# Shaping a nanobody interface against Antigen 84

The target is Antigen 84 from Pseudoclavibacter, or possibly one domain of it: MRHRRFNVRSEDVRTKRFNALKFDGCYDVREVDQFLDQAAAALEGHENGEPDQAQIVTAHEVEAVKFTSRVYERGYSAQEVDVFLEELATALGSYESETGAEGVADA

The starting binder is a nanobody of 113 residues: DVQLVESGGGLVQPGGSLRLSCAASESDDFIVYDAWYRQGPGEQRELVAVIFFSGSTKYADSVKGRFTISRDNAKNMVYLLMSNLRPEDTAVYYCNRNFKGPWGQGTQVTVSS

Structure prediction before any mutation:
């Protein structure tokens, strides 16, 4: 089992860097960046106790996201992104279990 | 920057129906979600319905079972079908993508006898 001393925080998401690849096994940089911006906002809201804006993106949506694969353009290593998404889903899921909320506003 | 334009509001009797439309400009943005919000007189803007990139939807308890959000990606359109409208649904309705500015002018829905 993998050891984690601490859950991913919003700052970790905002500073996370992925290797940029040009060929197989990479995701569209813009799509990953835009999704992670939303996930970071969700984590930040949980961290600050501000639930109304923080709970749009949930662990479920992190588990469901699919990015466009790039072949002839630079993109983020899909392997590195996928590993980070797993960590991110774990962090969001931890908050969602503690509050009894699913992290999505009852829209 | 994406621009969102709401339309389809109006005056309707209780129990009536309306379909709101949200036209999105062309954009390179990855859609994490599109959402409808509303702001009643003297109230804060509240989330009404969300549609995620996955197609999953969520609704505020106050509208669950009466409102349906949908998206047509080919037309860059988001819709809110409102049924069995009540006076408390009176508000300016806004659509937004990824909870980012800019917000549109909204479309007024008035439910009154």
């Amino acid at each position: 089992m993998r050891h984690r001393r601490f859950n991913v925080r919003s700052e970790d998401v905002r500073t996370k860097r992925f290797n940029a690849l040009k060929f197989d096994g990479c995701y569209d940089v813009r799509e990953v960046d835009q999704f992670l911006d939303q996930a970071a906002a969700a984590l930040e809201g949980h961290e600050n106790g501000e639930p109304d804006q923080a709970q749009i993106v949930t662990a479920h949506e992190v588990e469901a996201v699919k990015f466009t694969s790039r072949v002839y353009e630079r993109g983020y290593s899909a392997q590195e992104v996928d590993v980070f998404l797993e960590e991110l889903a774990t962090a969001l899921g931890s908050y969602e279990s503690e509050t009894g909320a699913e992290g999505v506003a009852d829209a | 920057d994406v621009q969102l334009v709401e339309s389809g509001g109006g005056l309707v009797q209780p129990g009536g129906s309306l379909r709101l439309s949200c036209a999105a400009s062309e954009s390179d943005d990855f859609i994490v979600y599109d959402a409808w919000y509303r702001q009643g007189p003297g109230e804060q803007r509240e989330l009404v319905a969300v549609i995620f990139f996955s197609g999953s939807t969520k609704y505020a308890d106050s509208v669950k079972g009466r409102f349906t959000i949908s998206r047509d990606n080919a037309k860059n359109m988001v819709y809110l079908l409102m049924s069995n409208l009540r006076p408390e649904d009176t508000a300016v309705y806004y659509c937004n993508r990824n909870f980012k500015g800019p917000w549109g002018q909204g479309t007024q829905v008035t439910v009154s006898s």

The site combines a target helix bearing Arg30, Glu31, Gln34, Phe35 and Gln38 with a stretch of helix and loop that includes Ile56, Glu61, Ala64 and Val65. The binder's first complementarity-determining region (CDR1) mainly faces the former, CDR2 mainly faces the latter, and CDR3 reaches target Gln38. Numbering is sequential along each chain and follows no antibody scheme.

All structures and effects on binding described here come from computational prediction, not from experiments. Each candidate is built from, and compared with, the parent sequence, meaning the best design so far. From here on, residues belong to the binder unless assigned to the target.

## CDR2 and its neighbours around target Glu61

The first candidate combines Asp29→Lys, Phe30→Trp and Phe52→Met, and ranks about level with the parent sequence, which is kept. Trp30 retains most of the old ring's packing but loses target Gln34, while Met52 lies against target Ile56 and Glu61 as phenylalanine did. Other large hydrophobic side chains seem tolerable in this combination.

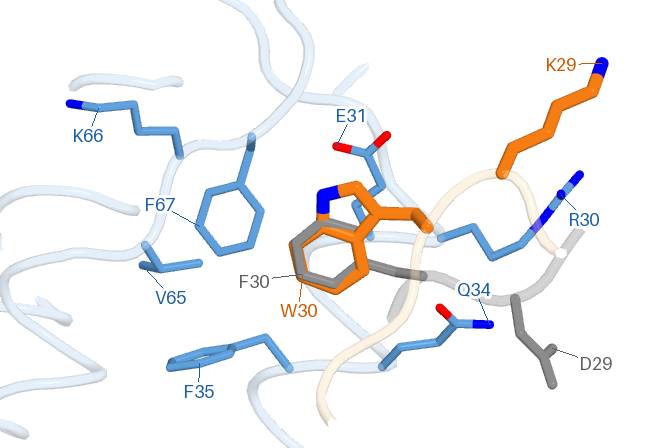
Phe30→Trp and Asp29→Lys near target Glu31, Gln34 and Phe35, with old side chains gray, new ones orange and target residues blue. Dashes in these pictures mark polar contacts in a single prediction; a bond that most other predictions lack is treated as absent in the text.

With Ser54→Val and Lys100→His, predicted binding is far weaker. Valine lacks the hydroxyl through which Ser54 can hydrogen-bond to target Glu61, whereas Lys100 only grazes the target. The lost bond is a plausible cause, but this candidate cannot be placed reliably on the target.

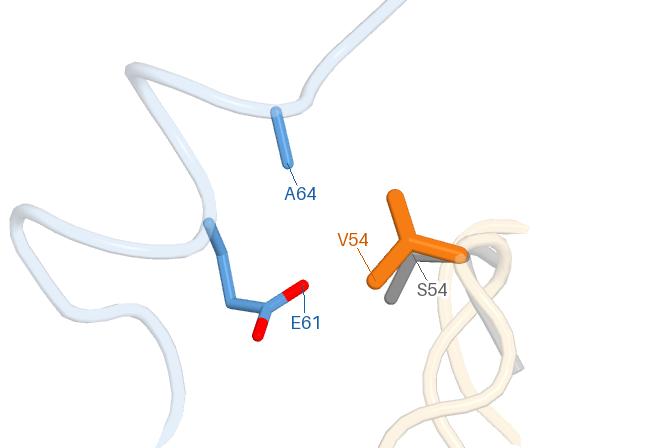
Ser54→Val, superimposed on the parent's pose, beside target Glu61 and Ala64.

A candidate carrying Phe52→Thr, Phe53→Ile and Phe99→Leu ranks lower. The binder shifts, and Thr52 gains a hydrogen bond to target Glu61 but leaves target Ile56. Ile53 fails to reproduce the ring's packing on target Phe35, Ala64 and Val65. Position 99 is peripheral, so lost CDR2 packing is the likelier explanation.

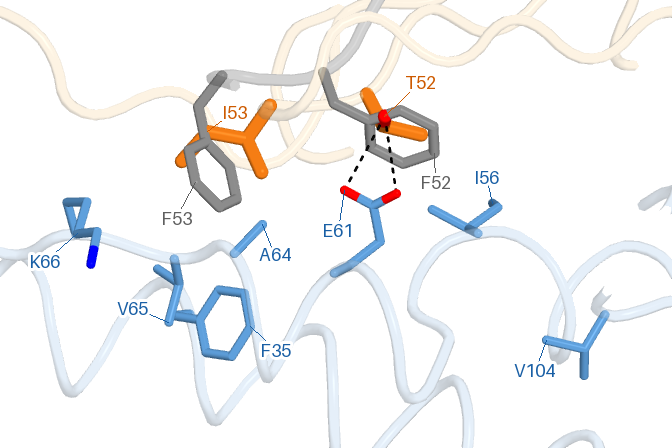
Phe53→Ile and Phe52→Thr near target Phe35, Ile56, Glu61 and Val65.

Phe52→Arg with Phe99→Gly is expected to enhance affinity, and both mutations enter the parent sequence. The long, positive Arg52 forms a salt bridge with target Glu61 and hydrogen-bonds to the target backbone at Gln55 and Ile56, which a phenyl ring cannot do. Gly99 makes no lasting contact. As the binder resettles, Ser56 also bonds to target Glu61 and framework Leu47 meets target Asp52.

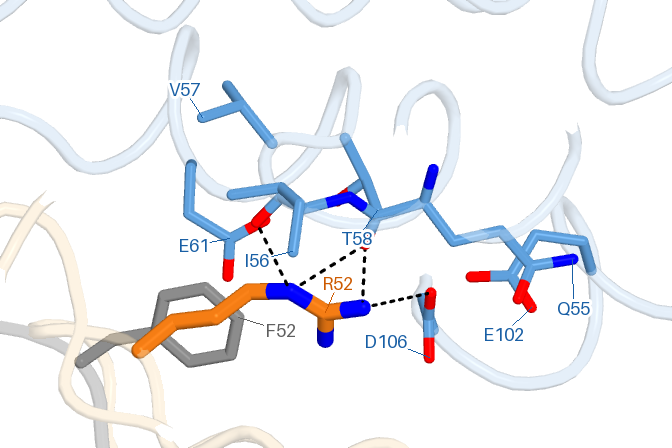
Phe52→Arg among target Gln55, Ile56 and Glu61.

## CDR1 on the helix and the patch around target Ile56

Predicted binding falls sharply with Asp29→Glu, Phe30→Ala and Val32→Leu. Alanine is too small to replace a ring resting on target Glu31, Gln34, Phe35 and Val65. Glu29 keeps its charge but loses the salt bridge to target Arg30. Leu32 adds packing on target Gln34, apparently too little to compensate.

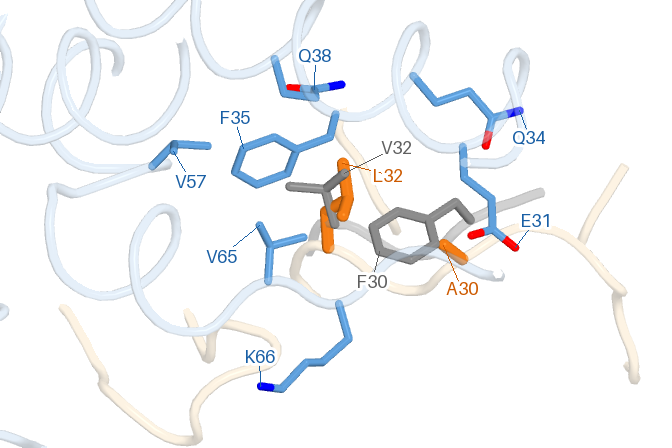
Phe30→Ala and Val32→Leu facing target Glu31, Gln34, Phe35 and Gln38.

The combination of Asp28→Gln, Tyr33→Ile and Arg52→Asn ranks far worse. No dependable pose emerges, so only the old contacts offer clues. The candidate gives up the Tyr33 ring on target Ile56, and short, neutral asparagine cannot form a salt bridge with target Glu61.

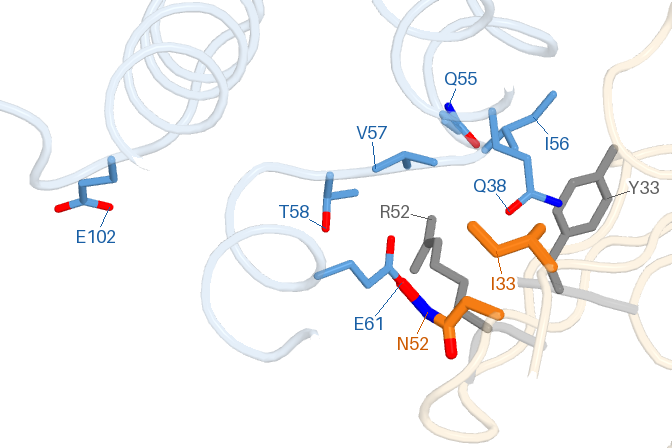
Arg52→Asn and Tyr33→Ile near target Gln38, Ile56 and Glu61.

Asp28→Thr paired with Arg52→Tyr is expected to reduce affinity greatly. Thr28 gains hydrogen bonds to target Arg30, and Tyr52 still bonds to the backbone of target Ile56. However, the salt bridge to target Glu61 and the bond to target Gln55 disappear, suggesting that length and a polar tip do not replace arginine's charged group.

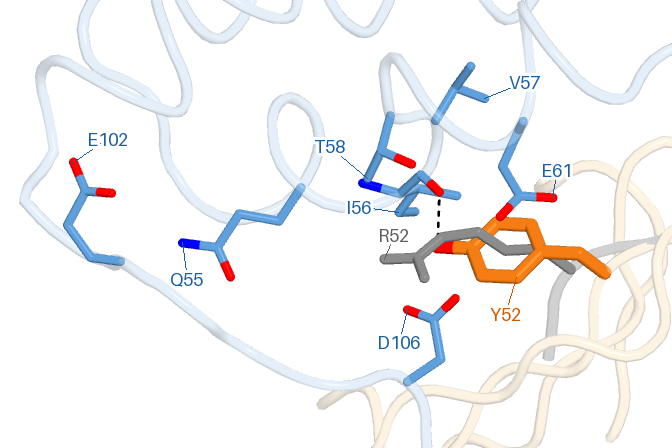
Arg52→Tyr beside target Gln55, Ile56 and Glu61.

When Phe30→His accompanies Val32→Glu, computed binding goes down steeply. Both original side chains lie against target Phe35, and a polar ring and a carboxylate probably suit that nonpolar surface poorly. The pose is too uncertain to reveal their new contacts.

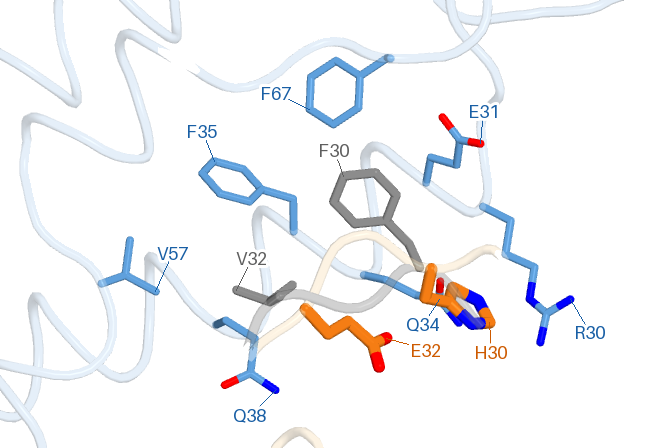
Phe30→His and Val32→Glu, superimposed on the parent's pose, near target Gln34, Phe35 and Gln38.

The candidate with Val32→Leu and Asn98→Thr ranks much lower. Leu32 loses valine's packing on target Phe35 and Gln38, and Thr98 loses a backbone hydrogen bond to the same glutamine. The binder moves, drawing Phe30 off target Phe35 and Val65. Either mutation could be unsettling the way CDR1 sits on the helix.

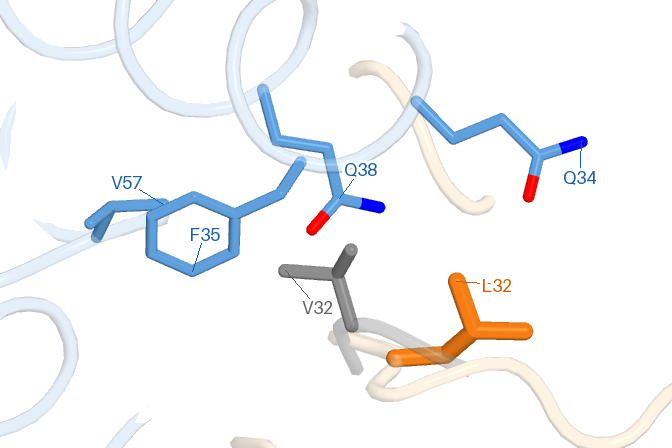
Val32→Leu opposite target Gln34, Phe35 and Gln38.

## Aromatic contacts around target Phe35 and Val65

Together, Tyr33→Ser, Phe53→Tyr and Ser54→Ile make predicted binding much weaker. They remove a ring from target Ile56, add a hydroxyl to the ring facing target Ala64 and Val65, and take a hydrogen-bond donor from target Glu61. Any of these could be costly, and there is no trustworthy pose to distinguish them.

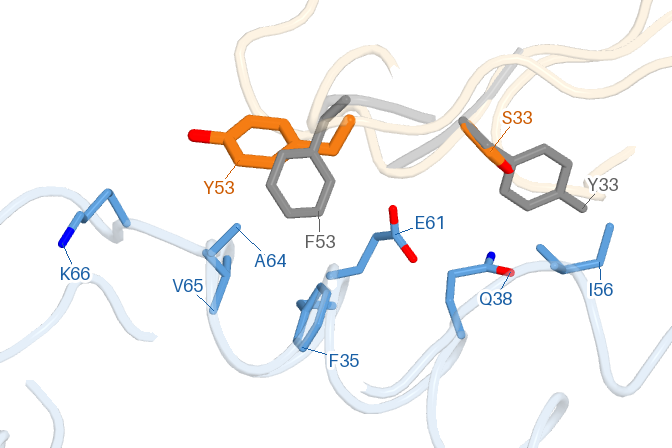
Phe53→Tyr and Tyr33→Ser, superimposed on the parent's pose, near target Phe35, Ile56, Ala64 and Val65.

Arg52→Tyr returns alongside Phe53→Ser, and the candidate ranks far lower. Tyr52 again forgoes the salt bridge, while Ser53 has no stable contact where phenylalanine covered target Phe35, Glu61, Ala64 and Val65. The binder shifts, perhaps because CDR2 has lost both charge pairing and nonpolar packing.

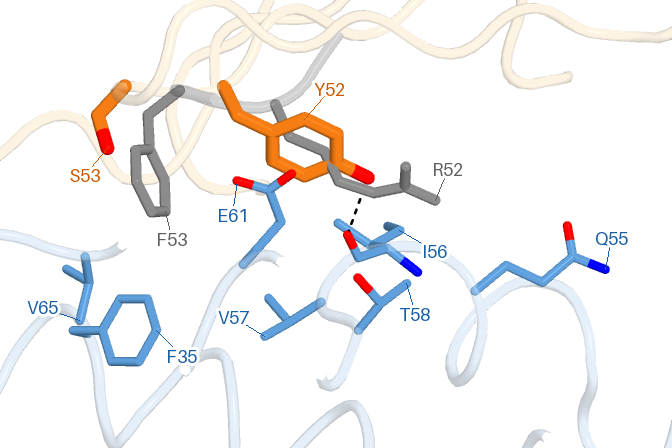
Arg52→Tyr and Phe53→Ser with target Phe35, Ile56, Glu61 and Val65.

For Phe30→Arg, Arg52→Ile and Lys100→Leu, a large drop in affinity is expected. The binder's new Arg30 forms a salt bridge with target Glu31 but abandons target Phe35 and Val65. Ile52 offers packing without arginine's polar bonds, and Leu100 makes no steady contact. A new salt bridge evidently does not offset the other changes.

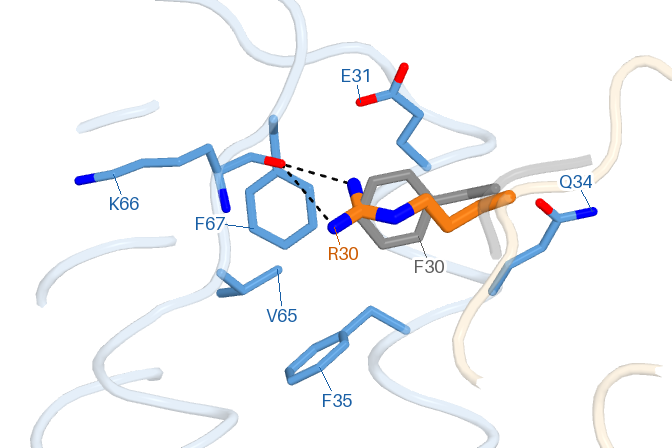
Phe30→Arg near target Glu31, Phe35, Val65 and Lys66.

Computed binding goes up with Asp29→Trp, Tyr33→Phe and Ser56→Thr, and this candidate becomes the parent sequence. Trp29 trades aspartate's polar bonds for packing on target Arg30 and Glu31, whose side-chain carbons can support a broad ring. Phe33 keeps target Ile56 and adds target Gln38, while Thr56 preserves the hydrogen bond to target Glu61. Wider coverage of the helix may explain the gain, although Phe30 loses touch with target Val65.

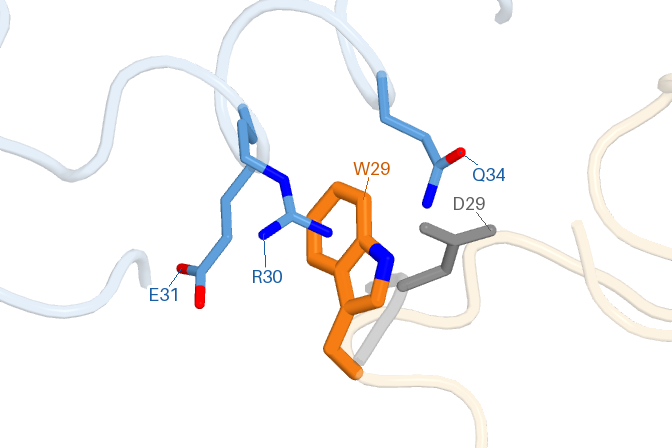
Asp29→Trp beside target Arg30, Glu31 and Gln34, with the old binder superimposed on the new pose.

## CDR2, CDR3 and the rim of the site

Arg52→Gly combined with Phe53→Ser ranks much worse. Glycine surrenders the bonds to the target backbone at Gln55 and Ile56, and serine vacates target Ala64 and Val65. Ser53 and Ser54 make new hydrogen bonds to target Glu61, but these appear to be poor substitutes for the larger side chains.

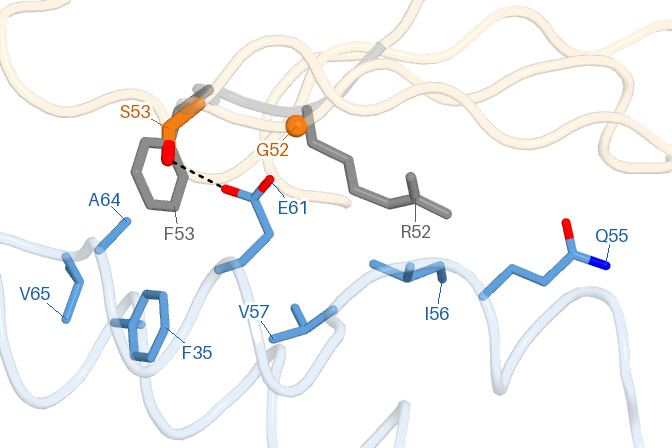
Arg52→Gly and Phe53→Ser near target Gln55, Ile56, Glu61 and Val65.

Thr56→Arg and Gly99→Arg leave predicted binding essentially unchanged, so the parent sequence stands. Arg56 forms a salt bridge with target Glu61 and reaches target Thr58 and His60, while Arg99 rests on target Gln38, Ala41 and Ile56. Arg52 loses its bond to the backbone of target Ile56, which may offset these additions.

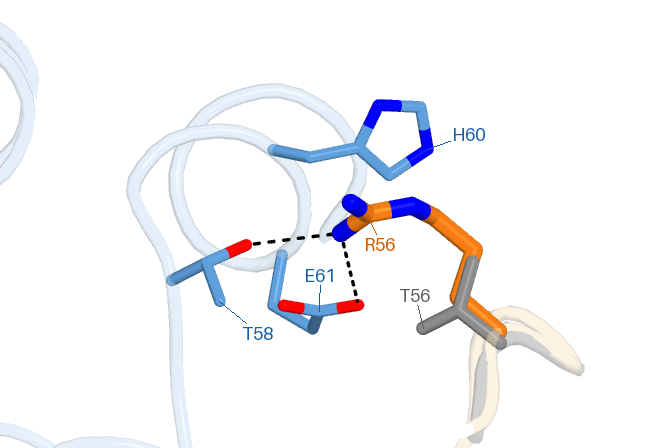
Thr56→Arg beside target Thr58, His60 and Glu61.

With Asp28→Thr and Thr57→Ile, the candidate ranks higher, and both mutations are carried forward. Neither new side chain touches the target consistently, so direct contacts do not explain the result. Elsewhere, Leu47 gains a backbone hydrogen bond to target Asp52 and packing on target Gln55, hinting at an indirect effect. The outcome also suggests that Tyr52 was the liability in its earlier pairing with Thr28.

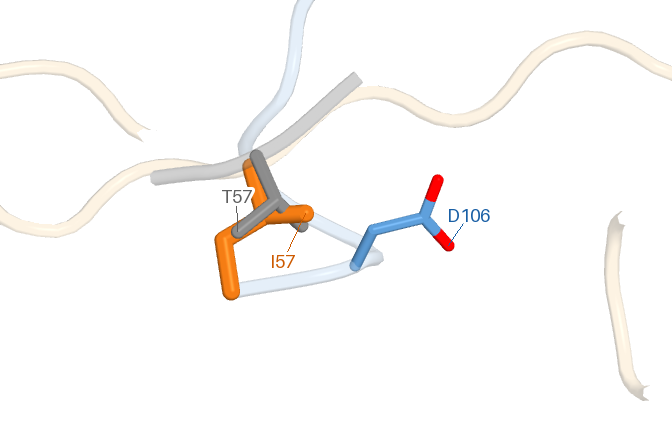
Thr57→Ile shown with target Asp106.

Introducing Phe53→Tyr, Asn98→Val and Lys100→Tyr is expected to reduce affinity severely. Tyr53 may bring a hydroxyl against nonpolar target Ala64 and Val65, and branched Val98 may disturb the backbone hydrogen bond to target Gln38. Both ideas are tentative because the binder's placement is unresolved.

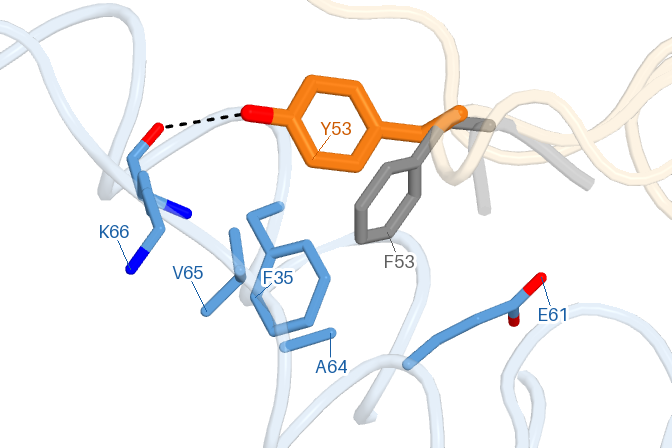
Phe53→Tyr near target Phe35, Glu61, Ala64 and Val65.

## The whole interface

The best design ranks far above the start and carries Asp28→Thr, Asp29→Trp, Tyr33→Phe, Phe52→Arg, Ser56→Thr, Thr57→Ile and Phe99→Gly. Its interface is predicted with confidence, and its sequence is: DVQLVESGGGLVQPGGSLRLSCAASESTWFIVFDAWYRQGPGEQRELVAVIRFSGTIKYADSVKGRFTISRDNAKNMVYLLMSNLRPEDTAVYYCNRNGKGPWGQGTQVTVSS

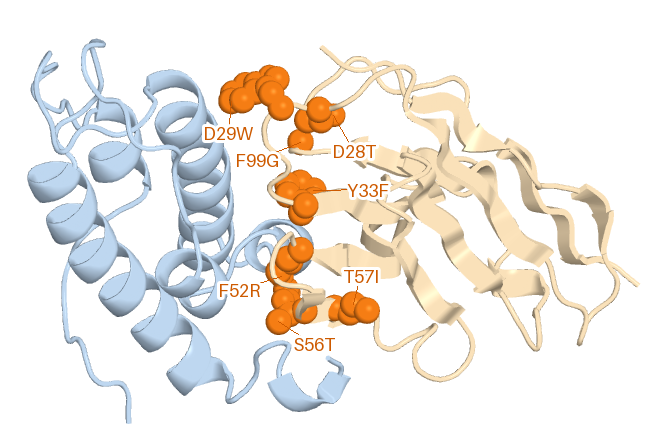
The final complex, with the target pale blue, the binder pale orange and side chains that differ from the start as orange spheres.

Because every candidate changes several residues, preferences at single positions are inferences. Along the target helix from Arg30 to Gln38, the predictions favor a largely aromatic CDR1: Trp29, a large nonpolar ring at position 30 against target Phe35, compact Val32, and Phe33 spanning target Gln38 and Ile56. Asn98 adds a backbone hydrogen bond to this helix.

Around target Glu61, they favor arginine at position 52, which offers both charge and bonds to the target backbone, with small hydroxyl-bearing residues at 54 and 56, although arginine is tolerated at 56. Phe53 covers target Ala64 and Val65, while Leu47 and Lys58 support the edge near target Gln55.

The predictions disfavor combinations that put small or polar residues at 30, enlarge or charge Val32, remove the ring at 33, make position 54 hydrophobic, or replace Arg52, Phe53 or Asn98. Extra polar contacts are not expected to make up for those losses.